Substitutions in an antibody Fv directed at a Streptomyces DUF5133 protein

The DUF5133 domain-containing protein from Streptomyces posed a problem of mixed chemistry. Its helices placed nonpolar side chains among charges of both signs, and its tail was highly polar, so a binder had to cover hydrophobic surface without burying charges unpaired. All structures and binding outcomes reported here were computed, not measured.

Target sequence: MLLPDKAALARLLTRYRAEERSVLAQPHRAELHRALEDTAYTLCVLMDERTAQAAVRAAERYLGRAGHGPAPERSPARTESGGDRRYSPGGQTR

Starting Fv: VH: QVQLQESGPGLVKPSQTLSLTCSFSGFSLTNSNYAYGWIRQPSGKGLEWLAYIYVDDDKDYNPSLKSRLTISKDTSKNQVSLKITSVTAADTAVYFCARANSINTDYWGQGTLVTVSS VL: DIQMTQSTSSLSASVGDRVTITCRASQRIGLLLAWYQQKPGKAVKLLIYYADILQSGVPSRFSGSGSGTDYTLTISSLQQEDFATYFCQQAAGLPRTFGQGTKLEIK

Predicted structure:
């Protein structure tokens, strides 16, 4: 199982946060909600979580970003080599 | 410089087992960031993912072919191998070995043609 | 299984043209979409991942867009070396599945 590339995941999380702000600023624009939902779905698949909130928290832990975060936290030993730990999508088991 | 080189039999008779080997250079199979595997392309057709193997020896197979596929690796030789049992003409294809991360295949071999013919 | 459809199997264009190649997924795949370039006798080359992120070393005339189920690869000004077959791949599930390819030919 592969862990996500940290740089690409960080860009995805930044995208998610920007889309959240856009939806809050313009809550009637359906295309903004669809963009947020697609980014949320992607995070859920990559982090093997069922909700956007859980996926965001898992991504932040993986990146070492505890809120306004100190220096990056050491990952669990299994992430020493980096990479995506999970290749199986949500909803399918191998 | 990462390079992947397929080696295969060229011609295999129906009902026999097709064996393929991929040799990696410029990269060690002990790197946990990647999966290693095989993708094939029948003539004039699309690409079909076959299998991945991971550093911890976990494996994923295409379910439509799973009963006939075996993937393995030899980290001391820096090689990944695939066997397909009971081949038919439908298994005639160009076979690519590949290195993948969680979201894409970043290195492909050039491919090796295997023809199943009597 | 997630099916990927490229409705156009071949496309004719001239050097300098803007070209758009489309790909549709049978279910939502979010941003988990990659584009590849295939030329005879050469290794397949990754162009785009996460639907719109350009792979390192790929010229900036290539771009990707789309989300949900509908995706496009755009070449803003076609060059001689861009005549090839292009295919998409989903990374939302296993088995990994590919579009059948779009061959870009000289007009």
């Amino acid at each position: 199982m592969l862990l996500p590339d940290k740089a690409a995941l960080a860009r995805l999380l930044t995208r998610y946060r920007a889309e959240e702000r856009s939806v809050l600023a313009q809550p009637h624009r359906a295309e903004l909600h669809r963009a947020l939902e697609d980014t949320a779905y992607t995070l859920c698949v990559l982090m093997d979580e069922r909700t956007a909130q859980a996926a965001v928290r898992a991504a932040e832990r993986y990146l070492g970003r505890a809120g306004h975060g100190p220096a990056p936290e050491r990952s669990p030993a299994r992430t020493e080599s980096g990479g995506d730990r999970r290749y199986s999508p949500g909803g399918q088991t191998r | 410089q990462v390079q992947l080189q397929e080696s295969g039999p060229g011609l295999v008779k129906p009902s026999q087992t097709l064996s393929l080997t991929c040799s990696f250079s410029g990269f060690s199979l002990t790197n946990s960031n990647y999966a290693y595997g095989w993708i094939r392309q029948p003539s004039g057709k699309g690409l079909e993912w076959l299998a991945y193997i991971y550093v911890d020896d976990d494996k994923d197979y295409n379910p439509s072919l799973k009963s006939r596929l075996t993937i393995s690796k030899d980290t001391s030789k820096n090689q990944v191998s695939l066997k397909i049992t009971s081949v038919t003409a439908a298994d005639t294809a160009v076979y690519f070995c590949a290195r993948a991360n969680s979201i894409n295949t970043d290195y492909w071999g050039q491919g090796t043609l295997v023809t199943v013919s009597s | 299984d997630i099916q990927m459809t490229q409705s156009t199997s071949s496309l004719s264009a001239s050097v300098g043209d803007r070209v758009t190649i489309t790909c549709r997924a049978s279910q939502r795949i979010g941003l988990l979409l990659a584009w590849y370039q295939q030329k005879p006798g050469k290794a397949v080359k990754l162009l785009i991942y996460y639907a719109d992120i350009l792979q390192s070393g790929v010229p900036s005339r290539f771009s990707g867009s789309g989300s949900g189920t509908d995706y496009t690869l755009t070449i803003s000004s076609l060059q001689q070396e861009d005549f090839a077959t292009y295919f998409c791949q989903q990374a939302a599930g296993l088995p990994r599945t590919f579009g059948q390819g779009t061959k870009l030919e000289i007009k």

Binder residues are marked HC (heavy chain) or LC (light chain) and numbered sequentially along each chain. Each mutant was built on, and compared with, the parent, meaning the best design at that point.

The first mutant combined HC N33->D in CDR-H1 with LC G93->T in CDR-L3. The asparagine had grazed target L2, and the glycine had no lasting contact. The predicted effect on the binder's hold was a tightening, and both substitutions were kept. The Fv settled differently, but HC D33 still only grazed target L2 and LC T93 had no stable partner, so the contacts did not explain the gain.

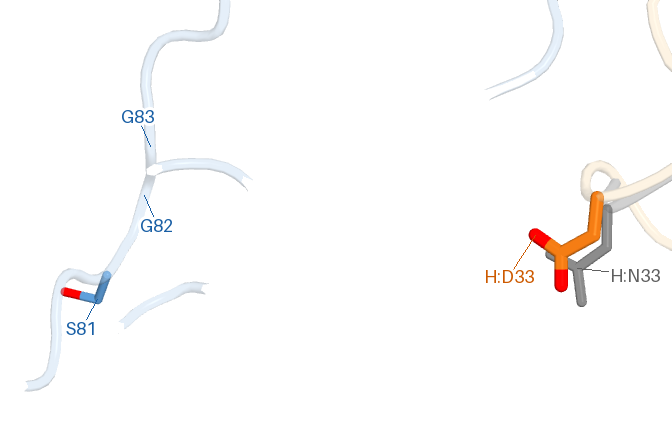
HC N33->D is shown with target S81, G82 and G83, the old side chain in gray, the new in orange and the target residues in blue. Each close-up shows one of several predicted models, with close polar atoms joined by dashes; the text follows the consensus of the predictions, so the two can differ.

HC D60->R in CDR-H2 was paired with HC N101->R in CDR-H3. The aspartate had no persistent contact, and the asparagine had brushed target L2. The bottom line was improved predicted binding, and this mutant became the parent. As the Fv repositioned, HC R60 met target E80, HC R101 formed a salt bridge with target D5, and LC Y50 reached target L12. Positive charge plausibly suited these acidic loop residues, although neither substitution could be credited alone.

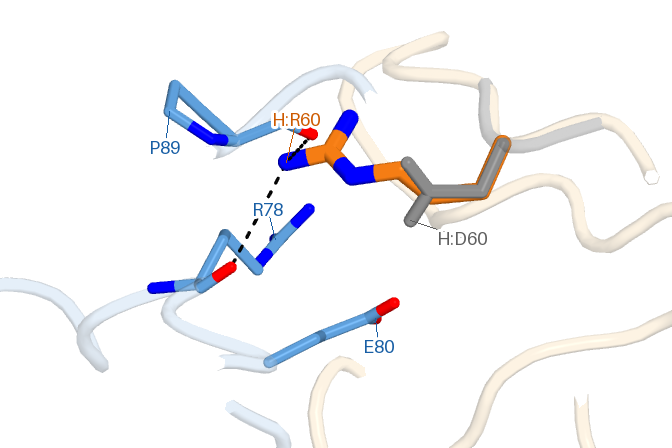
HC D60->R is shown with target R78, E80 and P89, with the earlier binder superimposed on the new orientation.

LC I53->F altered a CDR-L2 residue that had rested against target R11. As far as predicted binding went, it was beneficial, and it was carried forward. The phenylalanine lay against target A8, R11 and L12, while LC L31 added contact with target D38. The broader ring probably covered nonpolar helix surface that isoleucine could not reach.

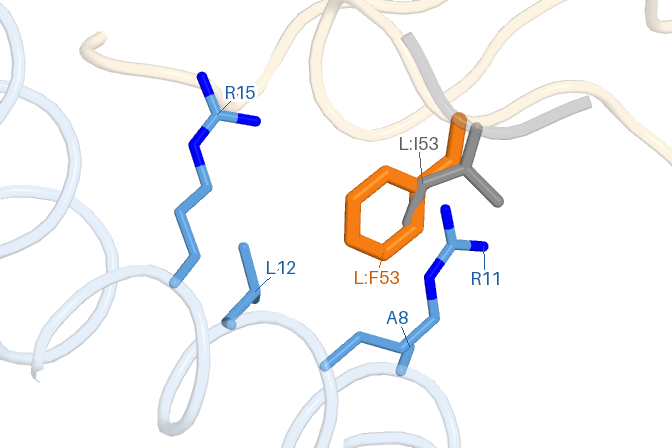
LC I53->F is shown with target A8, R11, L12 and R15.

HC R101->Y and LC L32->S replaced the arginine paired with target D5 and a CDR-L1 leucine seated against target T42 and V45. The modelled hold became much looser, and the parent was retained. The tyrosine touched target D5 without a salt bridge, the serine only skimmed target T42, and LC R28 gained a salt bridge to target D38. Lost hydrophobic cover over the helix was a plausible cause, though this pair could not isolate it.

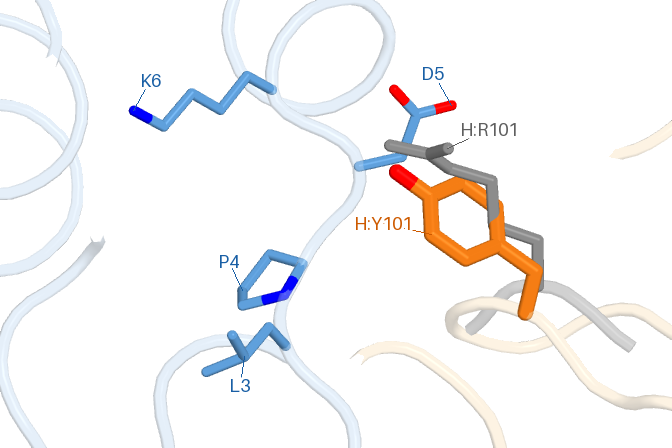
HC R101->Y is shown with target L3, P4, D5 and K6.

LC R28->Q and LC L31->V both fell in CDR-L1. The arginine had lain against target Y41, with a backbone hydrogen bond to it. The leucine had touched target R15, D38, T39 and T42, with a backbone hydrogen bond to the last. The net result was far poorer predicted binding, and the pair was dropped. The Fv moved, leaving LC Q28 without a regular partner and LC V31 against target A7. The shorter side chains may have failed to seat the loop, but their separate effects were unresolved.

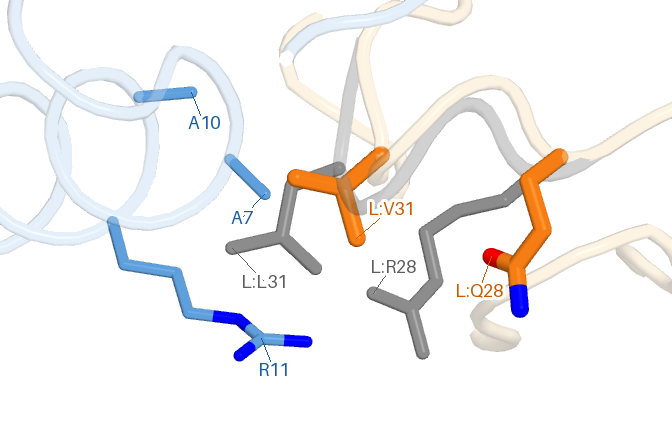
LC L31->V and LC R28->Q are shown with target A7, A10 and R11, with the earlier binder superimposed on the new orientation.

LC G30->A was combined with LC Y50->G. The glycine had lightly touched target D38, Y41 and T42, while the CDR-L2 tyrosine had spanned target A8, L12, T42 and L46. For predicted binding, the pair was strongly detrimental and was not kept. LC G50 held no contact, and LC L31 lost target R15, T39 and its hydrogen bond to T42. Closer contact by LC A30 and new interactions from LC R28 and LC Y49 did not compensate. Removing the ring probably left a largely nonpolar patch uncovered, although the alanine may also have disturbed CDR-L1.

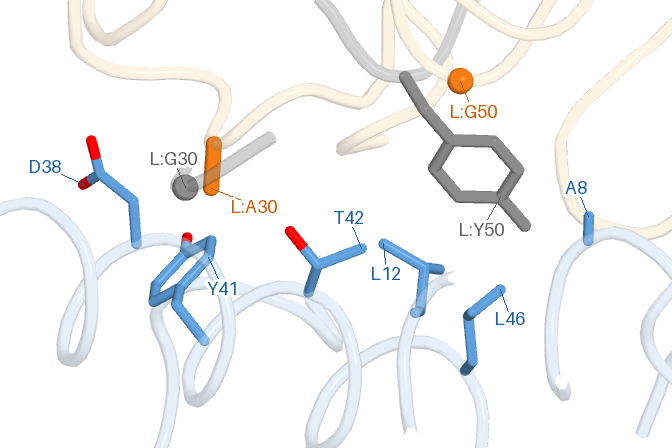
LC G30->A and LC Y50->G are shown with target A8, L12, D38, Y41, T42 and L46.

HC D58->N neutralized a CDR-H2 aspartate that had formed a salt bridge with target R78. The computed hold was neither clearly tighter nor looser, so the parent stood. The Fv shifted, and the asparagine made no lasting contact. The bridge apparently contributed little overall, as is common when water competes for exposed charges.

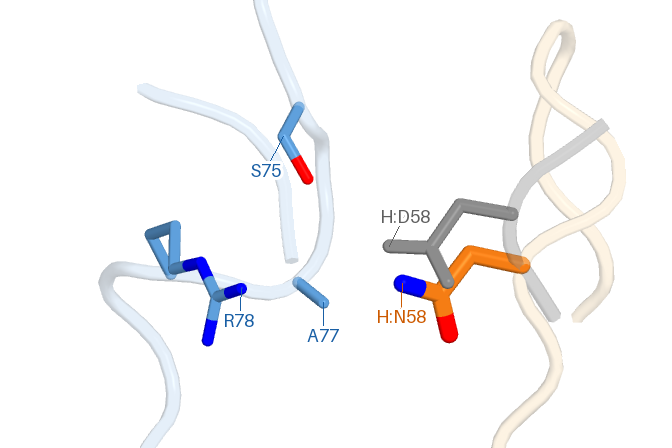
HC D58->N is shown with target S75, A77 and R78.

HC Y52->N and LC L94->Y changed a CDR-H2 tyrosine with no stable contact and a CDR-L3 leucine lying against target E80. On balance, predicted binding was essentially unaffected, and neither was adopted. HC N52 remained unengaged, LC Y94 met target T79, and HC D56 gained a hydrogen bond to the backbone of target M1. One loop contact seemed to have been traded for another of similar value.

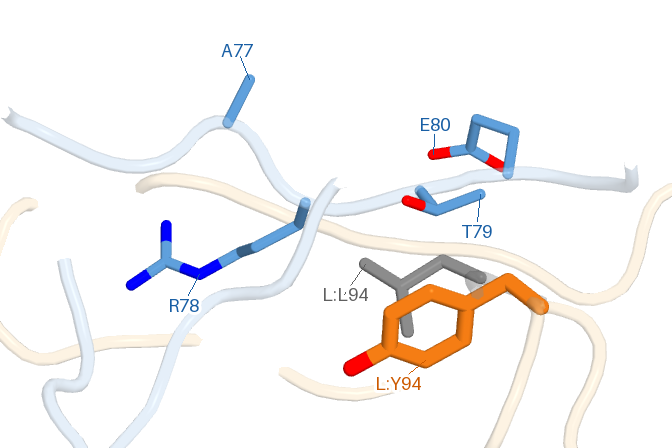
LC L94->Y is shown with target A77, R78, T79 and E80.

HC Y54->K was tested with LC T93->Q. In the parent, the CDR-H2 tyrosine touched target L2 and R78, and the threonine hydrogen-bonded to the backbone of target S81. In terms of expected binding, the pair was roughly neutral and was set aside. In an altered orientation, the lysine kept target L2 and the glutamine had no consistent partner, suggesting that the ring and the hydrogen bond were dispensable.

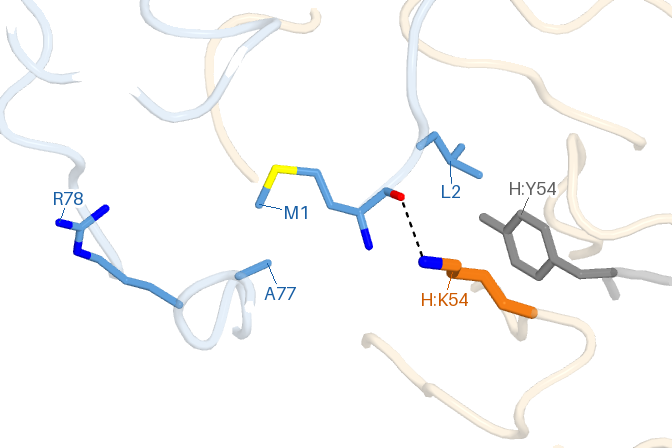
HC Y54->K is shown with target M1, L2, A77 and R78.

HC R101->M and LC T93->I put nonpolar side chains in place of the partners of target D5 and S81. The predicted hold stayed about the same, and the parent was kept. Methionine touched target D5 without a salt bridge, and isoleucine brushed target E80 and S81. The charge at HC 101 thus appeared unnecessary, which pointed toward LC L32->S in the earlier loss, although a poor fit of HC Y101 remained possible.

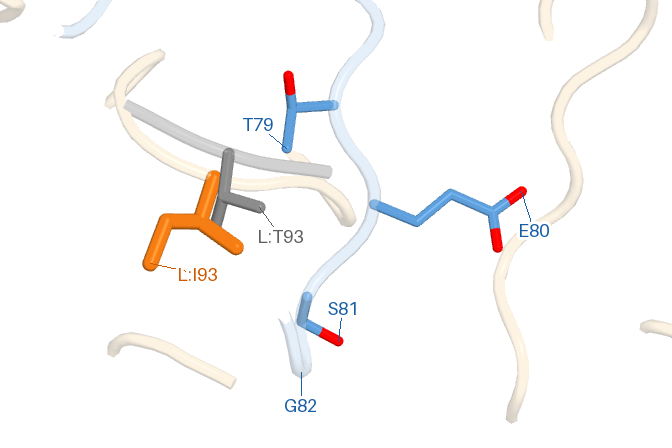
LC T93->I is shown with target T79, E80, S81 and G82.

LC A91->V and LC L94->F enlarged two CDR-L3 residues, of which only the leucine had a regular contact, with target E80. The upshot was little change in predicted binding, and neither was retained. LC V91 stayed unengaged, while LC F94 met target A77, R78 and E80. HC I103 and LC R96 also reached target A77, but HC R101 lost its close packing against target D5. Extra contact with the tail seemed either to be worth little or to have been offset.

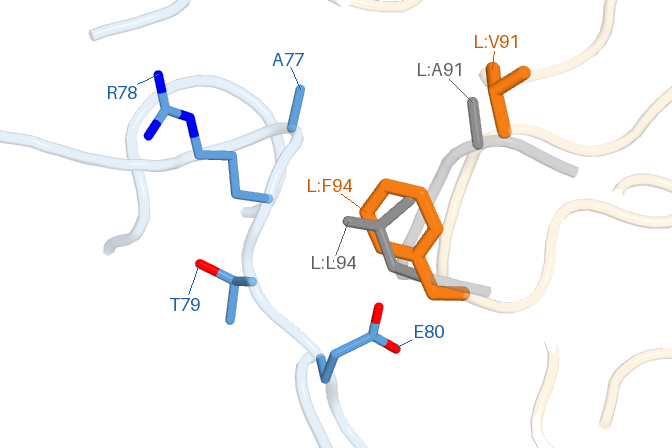
LC L94->F and LC A91->V are shown with target A77, R78, T79 and E80.

LC L94->F was then made alone, again replacing the leucine beside target E80. As far as modelled binding went, it was neutral, and the parent remained. The ring now only skimmed target T79 and S81, suggesting that this stretch offered it no defined pocket.

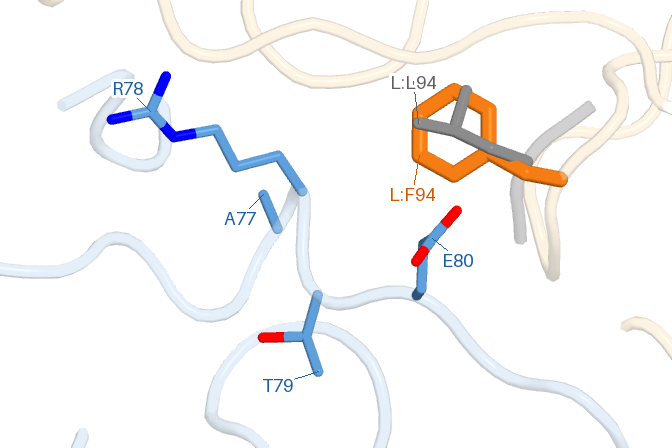
LC L94->F is shown with target A77, R78, T79 and E80.

LC Y50->K replaced the tyrosine covering target A8, L12, T42 and L46. The predicted hold was much looser, and the substitution was rejected. The Fv could not be placed reliably, so no new contacts could be assigned. Together with the glycine mutant, this implied that the patch favored a large, uncharged side chain.

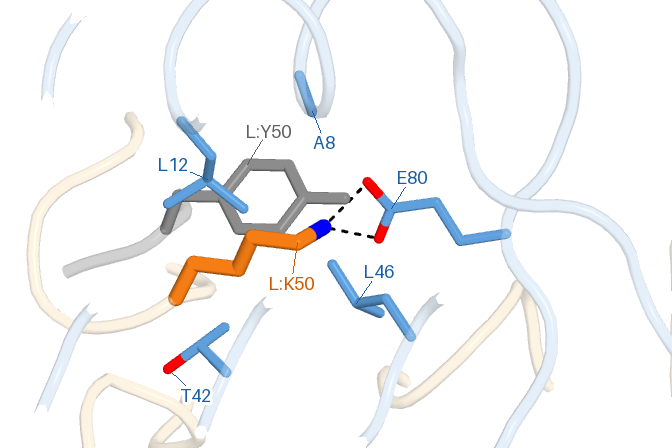
LC Y50->K is shown with target A8, L12, T42, L46 and E80.

HC Y54->K was examined alone, replacing the tyrosine against target L2 and R78. Overall, computed binding was largely unaffected, and the parent stood. Lysine kept the contact with target L2 but not R78. Its aliphatic stem may have been an adequate stand-in for the ring among these loops.

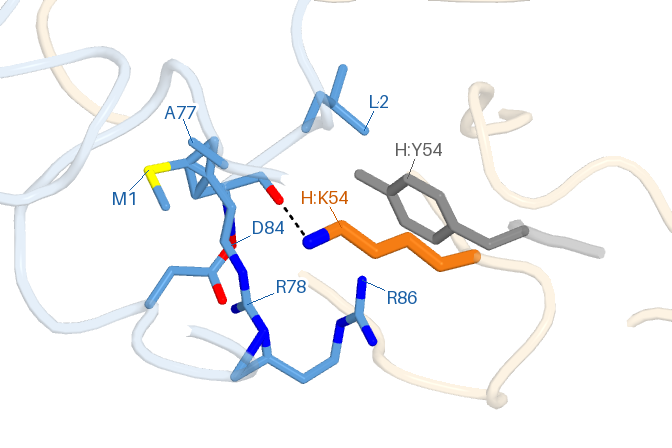
HC Y54->K is shown with target M1, L2, A77, R78, D84 and R86.

LC F53->I was combined with LC L94->Y. The phenylalanine had covered target A8, R11 and L12, and the leucine had touched target E80. For predicted binding, the pair was detrimental and was discarded. LC I53 retained only target R11, and LC Y94 grazed target E80. The isoleucine was the likelier cause, since the reverse substitution had helped on its own and aromatic residues at LC 94 had been tolerated.

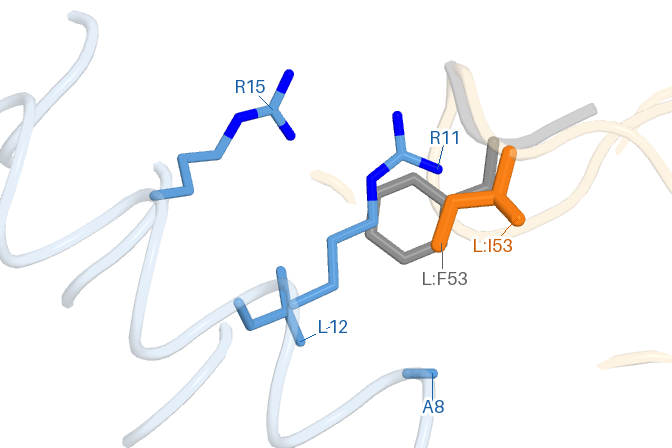
LC F53->I is shown with target A8, R11, L12 and R15.

The best design carried HC N33->D, HC D60->R, HC N101->R, LC I53->F and LC G93->T. Its predicted binding was far better than that of the starting Fv, and its interface was modelled with confidence.

Final Fv: VH: QVQLQESGPGLVKPSQTLSLTCSFSGFSLTNSDYAYGWIRQPSGKGLEWLAYIYVDDDKRYNPSLKSRLTISKDTSKNQVSLKITSVTAADTAVYFCARARSINTDYWGQGTLVTVSS VL: DIQMTQSTSSLSASVGDRVTITCRASQRIGLLLAWYQQKPGKAVKLLIYYADFLQSGVPSRFSGSGSGTDYTLTISSLQQEDFATYFCQQAATLPRTFGQGTKLEIK

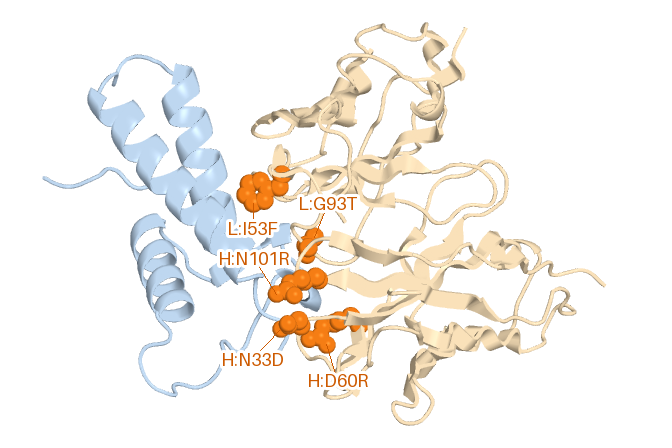
The whole final complex is shown with the target in pale blue, the binder in pale orange and the side chains that differ from the start as orange spheres.

The predictions favored a binder that covered the target's helices with large nonpolar or aromatic light-chain side chains. The clearest cases were LC Y50, over target A8, L12, T42 and L46, and LC F53, over target A8, R11 and L12. Paired substitutions gave less direct support for leucines at LC 31 and LC 32 around target T42, and for arginine at LC 28 against target Y41. The salt bridge from LC D52 to target R15 was present in both the starting and final designs but was not tested.

Contacts with the target's loops were more forgiving. Arginines at HC 60 and HC 101 together improved predicted binding, yet HC 101 also accepted methionine, and later substitutions at HC 54, HC 58, LC 93 and LC 94 made little evident difference. The predictions argued against removing the ring at LC 50 or replacing it with lysine, against a smaller side chain at LC 53, and against shortening the CDR-L1 side chains that met the helices.